Designing a nanobody against a Pseudanabaena DUF7734 protein

The target is a DUF7734 domain-containing protein from an unclassified Pseudanabaena, possibly just one domain of it.

Target sequence: MVRGICQRLEEYSIKYPQEVLFVRLEADGHFDEVAIFKGFSSSLMHPTAFDPDMPVIPDDAKILEVDRAKAPYNPKVPEYIERNITWAQFKKKMAKAGIKI

Starting nanobody, numbered sequentially rather than by an antibody scheme: QVQLQESGGGLVQAGGSLRLSCAGSGRTDSIIVTAWFRQAPGKEREFVSSILDYRGTTVYRDSVKGRFTIARDNAANAVYLQMNSLKPEDTAVYYCAALDLADFKLYWGQGTQVTVSS

Structure prediction before any mutation:
């Protein structure tokens, strides 16, 4: 059983329901930003309803940065826990949380 | 619940312009992106443009880039789609949609008809 990048990020968000993740990425030569919260995810640049069978982050995406924000998220007065986390740093956070890449 | 209302549609000659408005009401504090979609008869609904409410990043469908401009008026809590150089192919019902991070739902307006005659 192979779990993709999107599923592992969603797993983190289930374990930490007090956080919203913002993931900036590049896929197929295009930039995107994806919001992830409590196992849900959506592209912010091409917003869609959540579909667990259709990951919004393709497995070959290059993750550029991750932000951790406090839930509930209010874009007018956002409260960030940590911003501009590199993918390498975030993978370490996921490993410490018991989530394997 | 988020309520969205579109306005500004109508009949226009090819080469003309229209400005669509999407006014939001209700629980709008956690809306992070607003987008325009359109649906022509017999076709699937298709993406037109989006704007991230606080970063201002905009995205356009290739066929409208350079002709359409999306913008947000934070004071009015509204998003606009300025449509210039309209073509008959732009004829559709235009829907605004907003993503609410509080529940991860995409809320839709009722739509406004745009008809471009040759």

Every structure and binding outcome here is computed, not measured.

Q: Is the binder mutant S50M, R55Y, V59T predicted to bind the target more tightly than the parent sequence, here the starting nanobody?

A: No; predicted binding is far weaker. In the parent's CDR2, Ser50 hydrogen-bonds to the backbone of target Met45, Arg55 forms a salt bridge with target Glu33, and Val59 packs against target Met45 and His46. Methionine and tyrosine cannot reproduce those polar links, which may matter, but the mutant has no reliable pose to check.

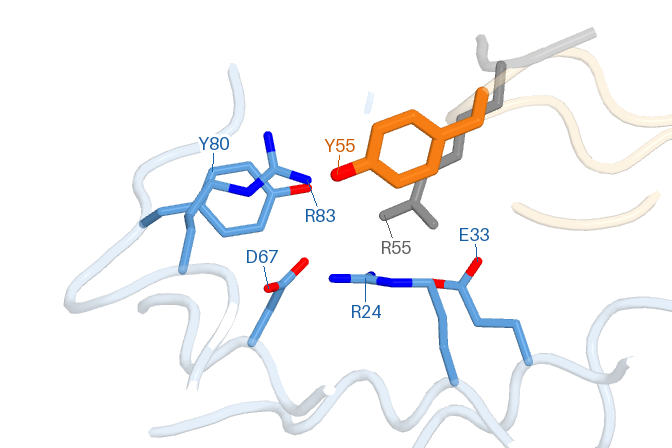
R55Y, laid onto the parent's pose near target Arg24, Glu33 and Arg83, with the old side chain gray, the new one orange and target residues blue. Throughout, dashed lines are the polar contacts of just the one model drawn; the text goes by what most predictions agree on, which may be fewer bonds.

Q: Should I prioritize S30L, V33L, F104Y when choosing which binders to make?

A: No; predicted binding falls steeply. In the parent's CDR1, Ser30 only grazes the target, while Val33 rests on target Leu44 and Pro47. Phe104 in CDR3 covers a largely hydrophobic patch of target Ala35, Ile36, Phe37, Phe40, Ser41 and Ser42. A hydroxyl might be unwelcome there, but the mutant cannot be placed with confidence.

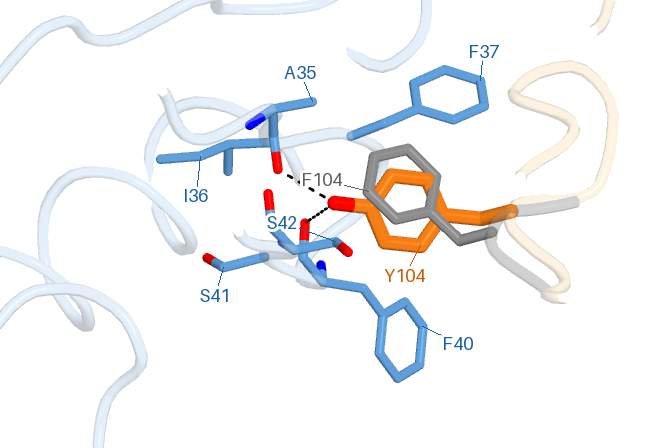
F104Y beside target Ala35, Ile36, Phe37 and Phe40.

Q: My colleague thinks the S30P, L99I, L101F mutant binds more poorly than the parent sequence. Do the predictions agree?

A: Yes, and by a wide margin. Binder Pro30 gains contact with target Pro75, but in CDR3, Ile99 only brushes target Ser42 and Pro47, where leucine packed. Binder Phe101 keeps target Tyr73 but trades Phe22 for Pro72. CDR1 also loses packing on target Phe22 and Pro47, suggesting that the new shapes unsettle the hydrophobic fit.

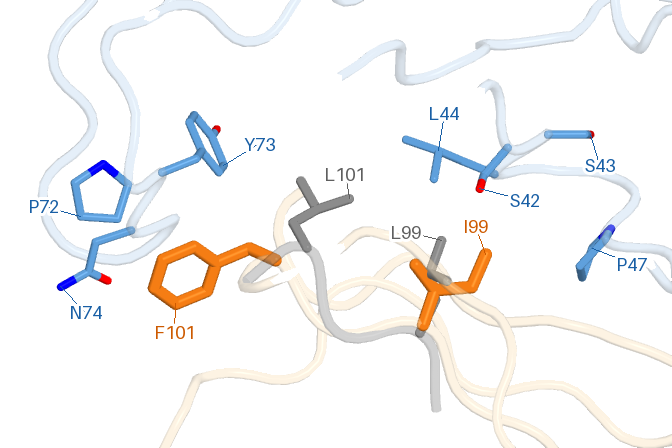
L101F and L99I near target Ser42, Pro47, Pro72 and Tyr73.

Q: Determine whether L99Y, L106V is expected to retain, exceed or fall short of the parent sequence's binding.

A: It falls short in the prediction. Binder Tyr99 gains a hydrogen bond to target Ser42 but leaves Pro47. In CDR3, the shorter Val106 loses leucine's hold on target Pro47 and Thr48. Binder Ser50 also loses its backbone bond, so the new hydrogen bonding apparently cannot repay a looser grip on this target loop.

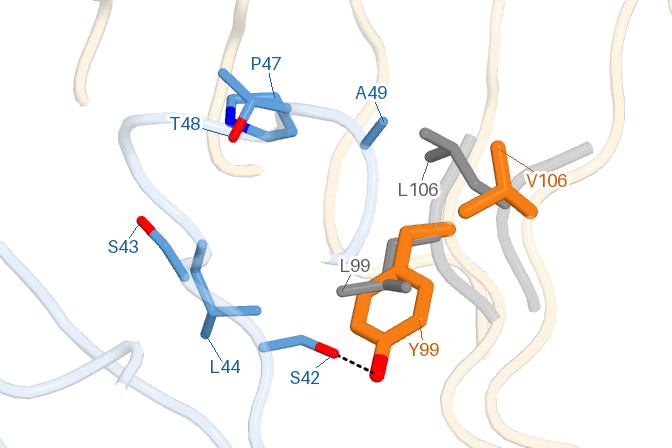
L99Y and L106V near target Ser42, Leu44, Pro47 and Thr48.

Q: Is D29L, S30V, R55D predicted to bind more tightly than the parent sequence?

A: No; predicted binding is much weaker. Binder Asp29 and Ser30 lie at the fringe of the interface, whereas R55D reverses the charge facing target Glu33. Repulsion is plausible, although target Arg24 and Arg83 are also near and no dependable pose emerges.

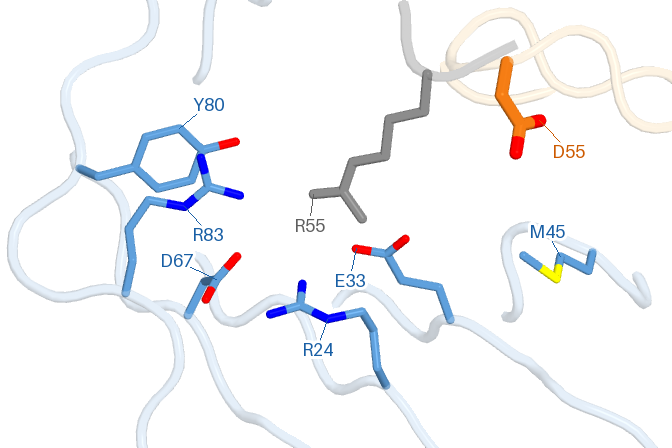
R55D near target Arg24, Glu33 and Arg83.

Q: Should I prioritize S30H, Y54D?

A: There is no particular reason to; predicted binding is about the same. Unlike serine, binder His30 packs on target Pro72 and hydrogen-bonds to the Tyr73 backbone. In CDR2, Asp54 keeps tyrosine's contact with target Pro75, loses Lys76 and hydrogen-bonds to Tyr73. Packing on target Phe22 and Ser42 thins elsewhere, so gains and losses may cancel.

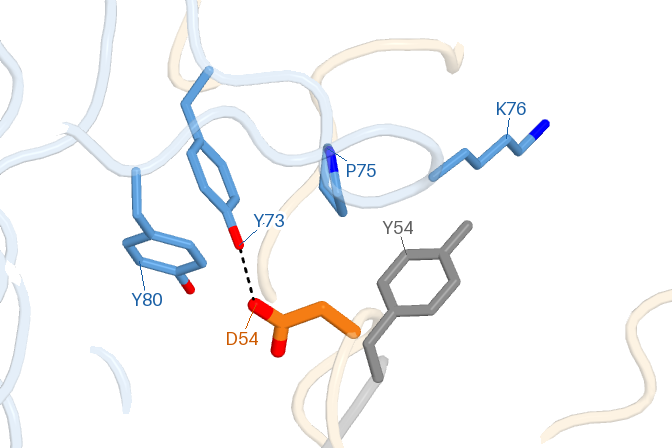
Y54D beside target Tyr73, Pro75 and Lys76.

Q: My colleague expects I32L, L101F, L106E to bind more poorly than the parent sequence. What is your opinion?

A: The prediction agrees: binding is far poorer. The parent's Ile32 and Leu101 both press on target Phe22 and Tyr73, and Ile32 also meets Leu44. Reshaping both while putting a charge against target Pro47 could disrupt the nonpolar contact, though without a trustworthy pose this remains conjecture.

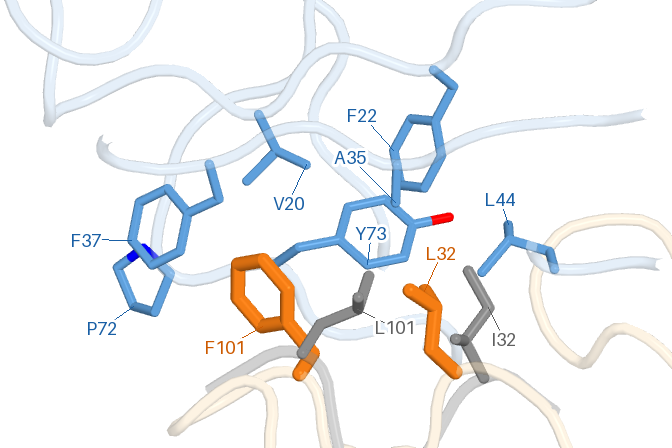
L101F and I32L near target Phe22, Leu44 and Tyr73.

Q: Does L52V, Y54V, L106G retain, exceed or fall short of the parent sequence's predicted binding?

A: It falls short of it. In CDR2, Val52 still meets target Leu44, while Val54 moves from target Pro75 and Lys76 to Tyr73. Binder Gly106 has no side chain to reach target Pro47 and Thr48. As in the L106V mutant, binder Ser50 loses its backbone bond and framework Phe47 leaves target His46, hinting that Leu106 steadies this region.

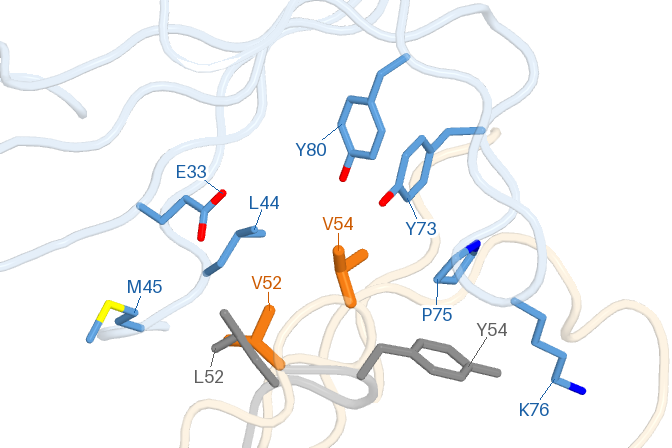
Y54V and L52V near target Leu44, Tyr73, Pro75 and Lys76.

Q: Is S30H alone predicted to bind more tightly than the parent sequence?

A: Yes, it is predicted to bind more tightly. Binder Ser30 only skims target Tyr73 and Pro75, whereas histidine packs on Pro72 and hydrogen-bonds to the Tyr73 backbone. A longer side chain with a polar ring seems to suit this loop. The gain belongs to this one mutation, which suggests that Y54D offset it earlier. S30H joins the parent sequence.

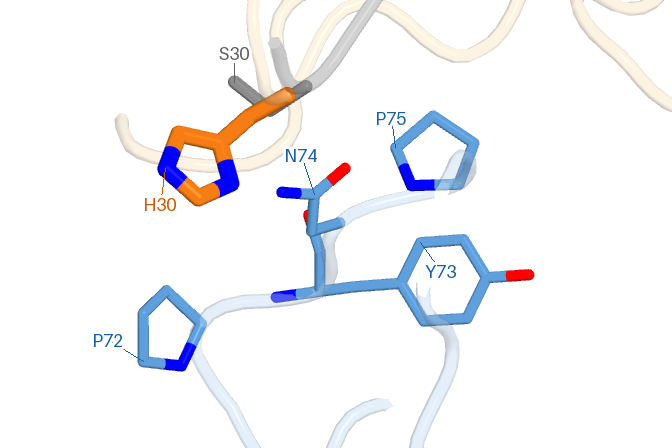
S30H beside target Pro72, Tyr73, Asn74 and Pro75.

Q: Should I prioritize L52I, F104L?

A: Yes; predicted binding rises. Binder Ile52 packs on target Leu44 just as leucine did. Binder Leu104 keeps target Ala35, Phe37, Phe40 and Ser41, gives up Ser42 and picks up Ile36. A smaller, flexible hydrophobe may settle better into this patch, but the mutations share the credit. Both are carried forward.

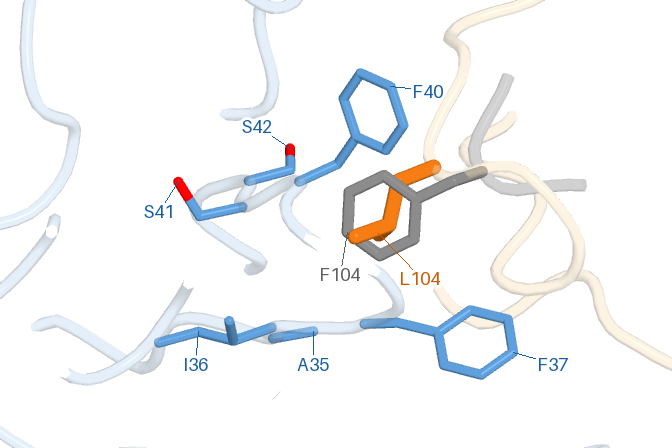
F104L beside target Ala35, Ile36, Phe37, Phe40 and Ser41.

Q: Is my colleague's view that I31F binds more poorly than the parent sequence borne out by the prediction?

A: Yes, predicted binding is poorer. Either side chain at this CDR1 position scarcely reaches target Pro75, so direct contacts explain little. Neighboring binder His30 loses its packing on target Pro72, suggesting that the ring disturbs the loop.

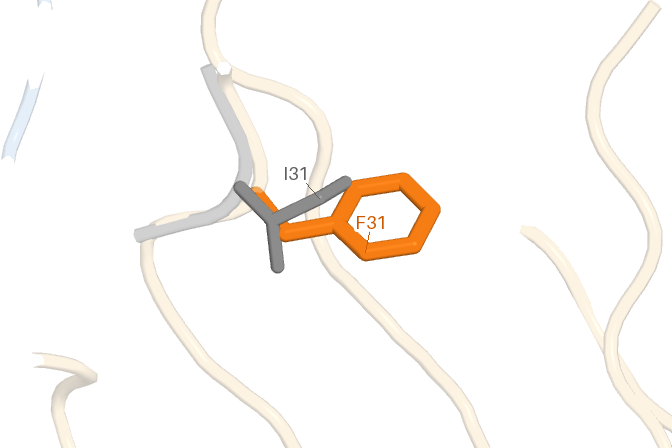
I31F, with no target residue close enough to be drawn.

Q: Determine whether D29Q, I32L, L99K is expected to retain, exceed or fall short of the parent sequence's binding.

A: It falls far short in the prediction. Binder Gln29 stays peripheral, and Leu32 keeps target Leu44 and Tyr73 but loses Phe22. Binder Lys99 adds hydrogen bonds to target Ser42 and the Ser43 backbone, yet binder Val33 slips off target Pro47. The new bonds may not repay the cost of bringing a charge into a hydrophobic interface.

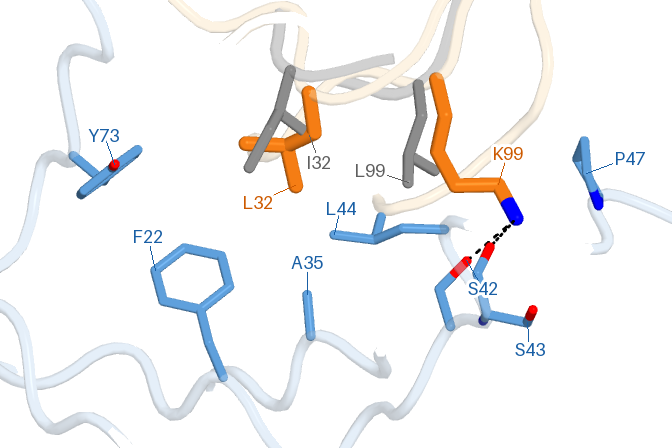
I32L and L99K near target Phe22, Ser42, Ser43 and Leu44.

Q: Is V33F, Y54W predicted to bind more tightly than the parent sequence?

A: No; predicted binding is far weaker. The parent's Val33 lies against target Leu44 and Pro47, and its Tyr54 against Pro75 and Lys76. Both replacements are bulkier and may crowd these surfaces, but the pose is too uncertain to tell.

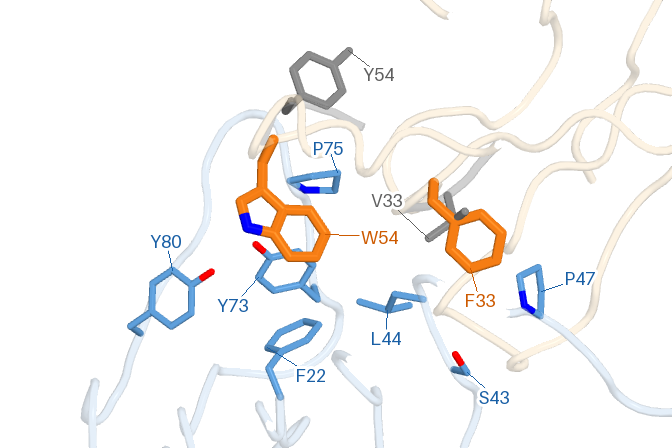
Y54W and V33F near target Leu44, Pro47, Tyr73 and Pro75.

Q: Should I prioritize D29E, D53V, Y54D?

A: Yes; predicted binding rises. Binder Glu29 remains marginal, but in CDR2 the nonpolar Val53 packs on target Pro75, which aspartate only grazed. Binder Asp54 gives up target Lys76, hydrogen-bonds to Tyr73 and packs on Tyr73 and Pro75. Y54D showed no benefit earlier, so its value may depend on neighbors such as binder Val53. All three mutations enter the parent sequence.

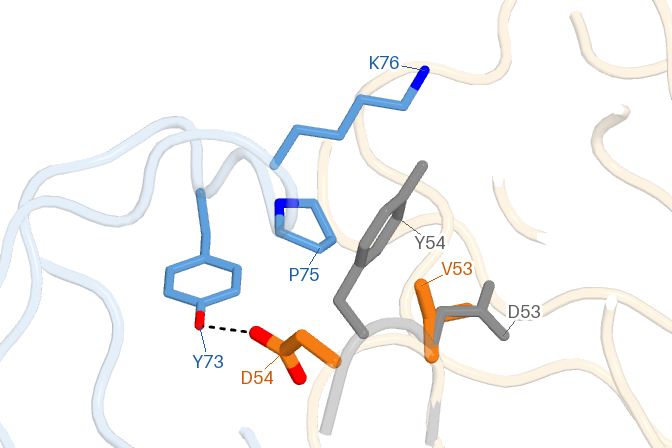
Y54D and D53V beside target Tyr73, Pro75 and Lys76.

Q: My colleague suspects V33A, R55E binds more poorly than the parent sequence. Does the prediction support that?

A: Yes, predicted binding drops. Binder Ala33 keeps target Leu44 but no longer reaches Pro47. Binder Arg55 had a salt bridge to target Glu33 and, in this parent, a hydrogen bond to Tyr73. Glutamate loses both and puts like charges together. Either mutation could account for the decline.

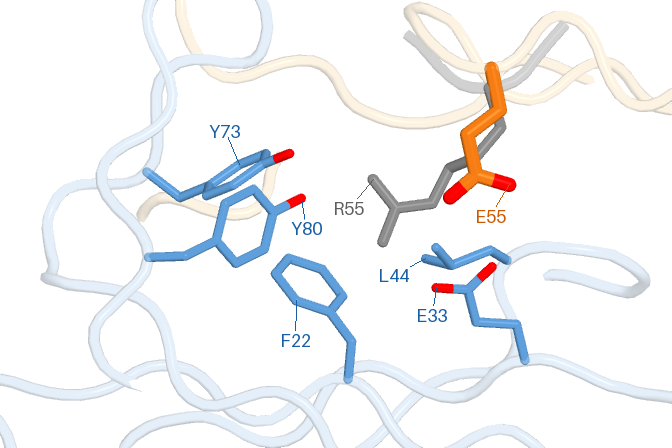
R55E near target Glu33 and Tyr73.

Q: Does H30N, L101I, L104W retain, exceed or fall short of the parent sequence's predicted binding?

A: It falls well short. Binder Asn30 keeps the backbone bond to target Tyr73 but loses histidine's packing. Binder Ile101 leaves target Phe22 and Tyr73 for Val20 and Phe37. Binder Trp104 adds target Ser42 and a bond to the Phe37 backbone, yet binder Asp54 and Arg55 also lose contacts with target Tyr73. That loosening around Tyr73 probably outweighs the gains.

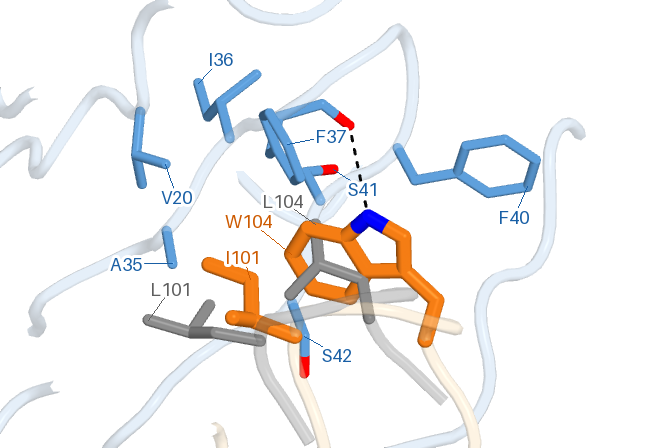
L104W and L101I near target Val20, Phe37, Phe40 and Ser42.

Q: Is E29R, L104F predicted to bind more tightly than the parent sequence?

A: No; predicted binding is weaker. Binder Arg29, like glutamate, hardly meets the target. Binder Phe104 keeps leucine's contacts and adds target Ser42, so the contacts do not explain the loss. The result fits a preference for Leu104, but the charge reversal could also contribute.

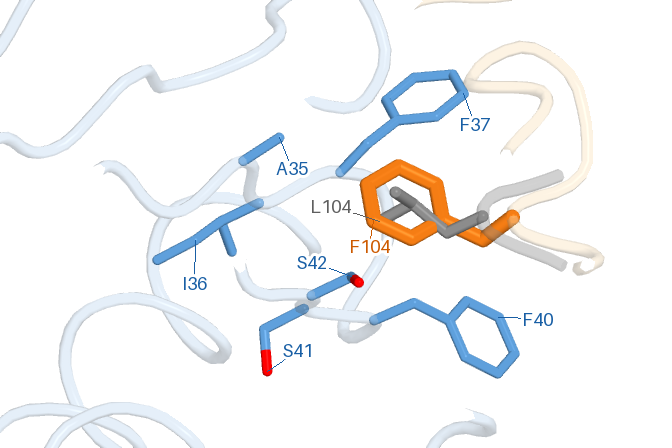
L104F beside target Ala35, Ile36, Phe37, Phe40 and Ser42.

The best design carries D29E, S30H, L52I, D53V, Y54D and F104L. It has a confidently modelled interface and is predicted to bind far better than the starting nanobody.

Final sequence: QVQLQESGGGLVQAGGSLRLSCAGSGRTEHIIVTAWFRQAPGKEREFVSSIIVDRGTTVYRDSVKGRFTIARDNAANAVYLQMNSLKPEDTAVYYCAALDLADLKLYWGQGTQVTVSS

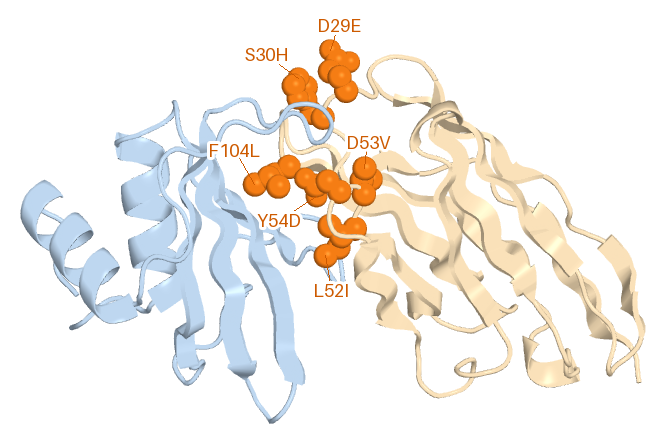
The final complex, with the target pale blue, the binder pale orange and side chains that differ from the start as orange spheres.

The predictions favor a binder with medium-sized aliphatic side chains at the center of the interface. Binder Ile32 and Leu101 meet target Tyr73, with Leu101 also on Phe22. Binder Ile32, Val33 and Ile52 cover target Leu44, while Val33 and Leu106 hold Pro47. Binder Leu99 rests on target Ser42, and Leu104 covers the patch around target Phe37 and Phe40.

Around that center, they favor histidine at binder position 30 for the target's Pro72 and Tyr73, the clearest single gain, and Val53 together with Asp54 for target Pro75 and Tyr73. They also favor keeping binder Arg55 opposite target Glu33, and binder Ser50, Val59 and Phe47 against target Met45 and His46.

The predictions disfavor phenylalanine at binder position 31. On the weaker evidence of combined mutations, they also disfavor an acid at 55, a shortened or charged 106, tyrosine or tryptophan at 104, and changes to 32, 33, 99 or 101. Extra hydrogen bonds do not appear to compensate when the hydrophobic packing gives way.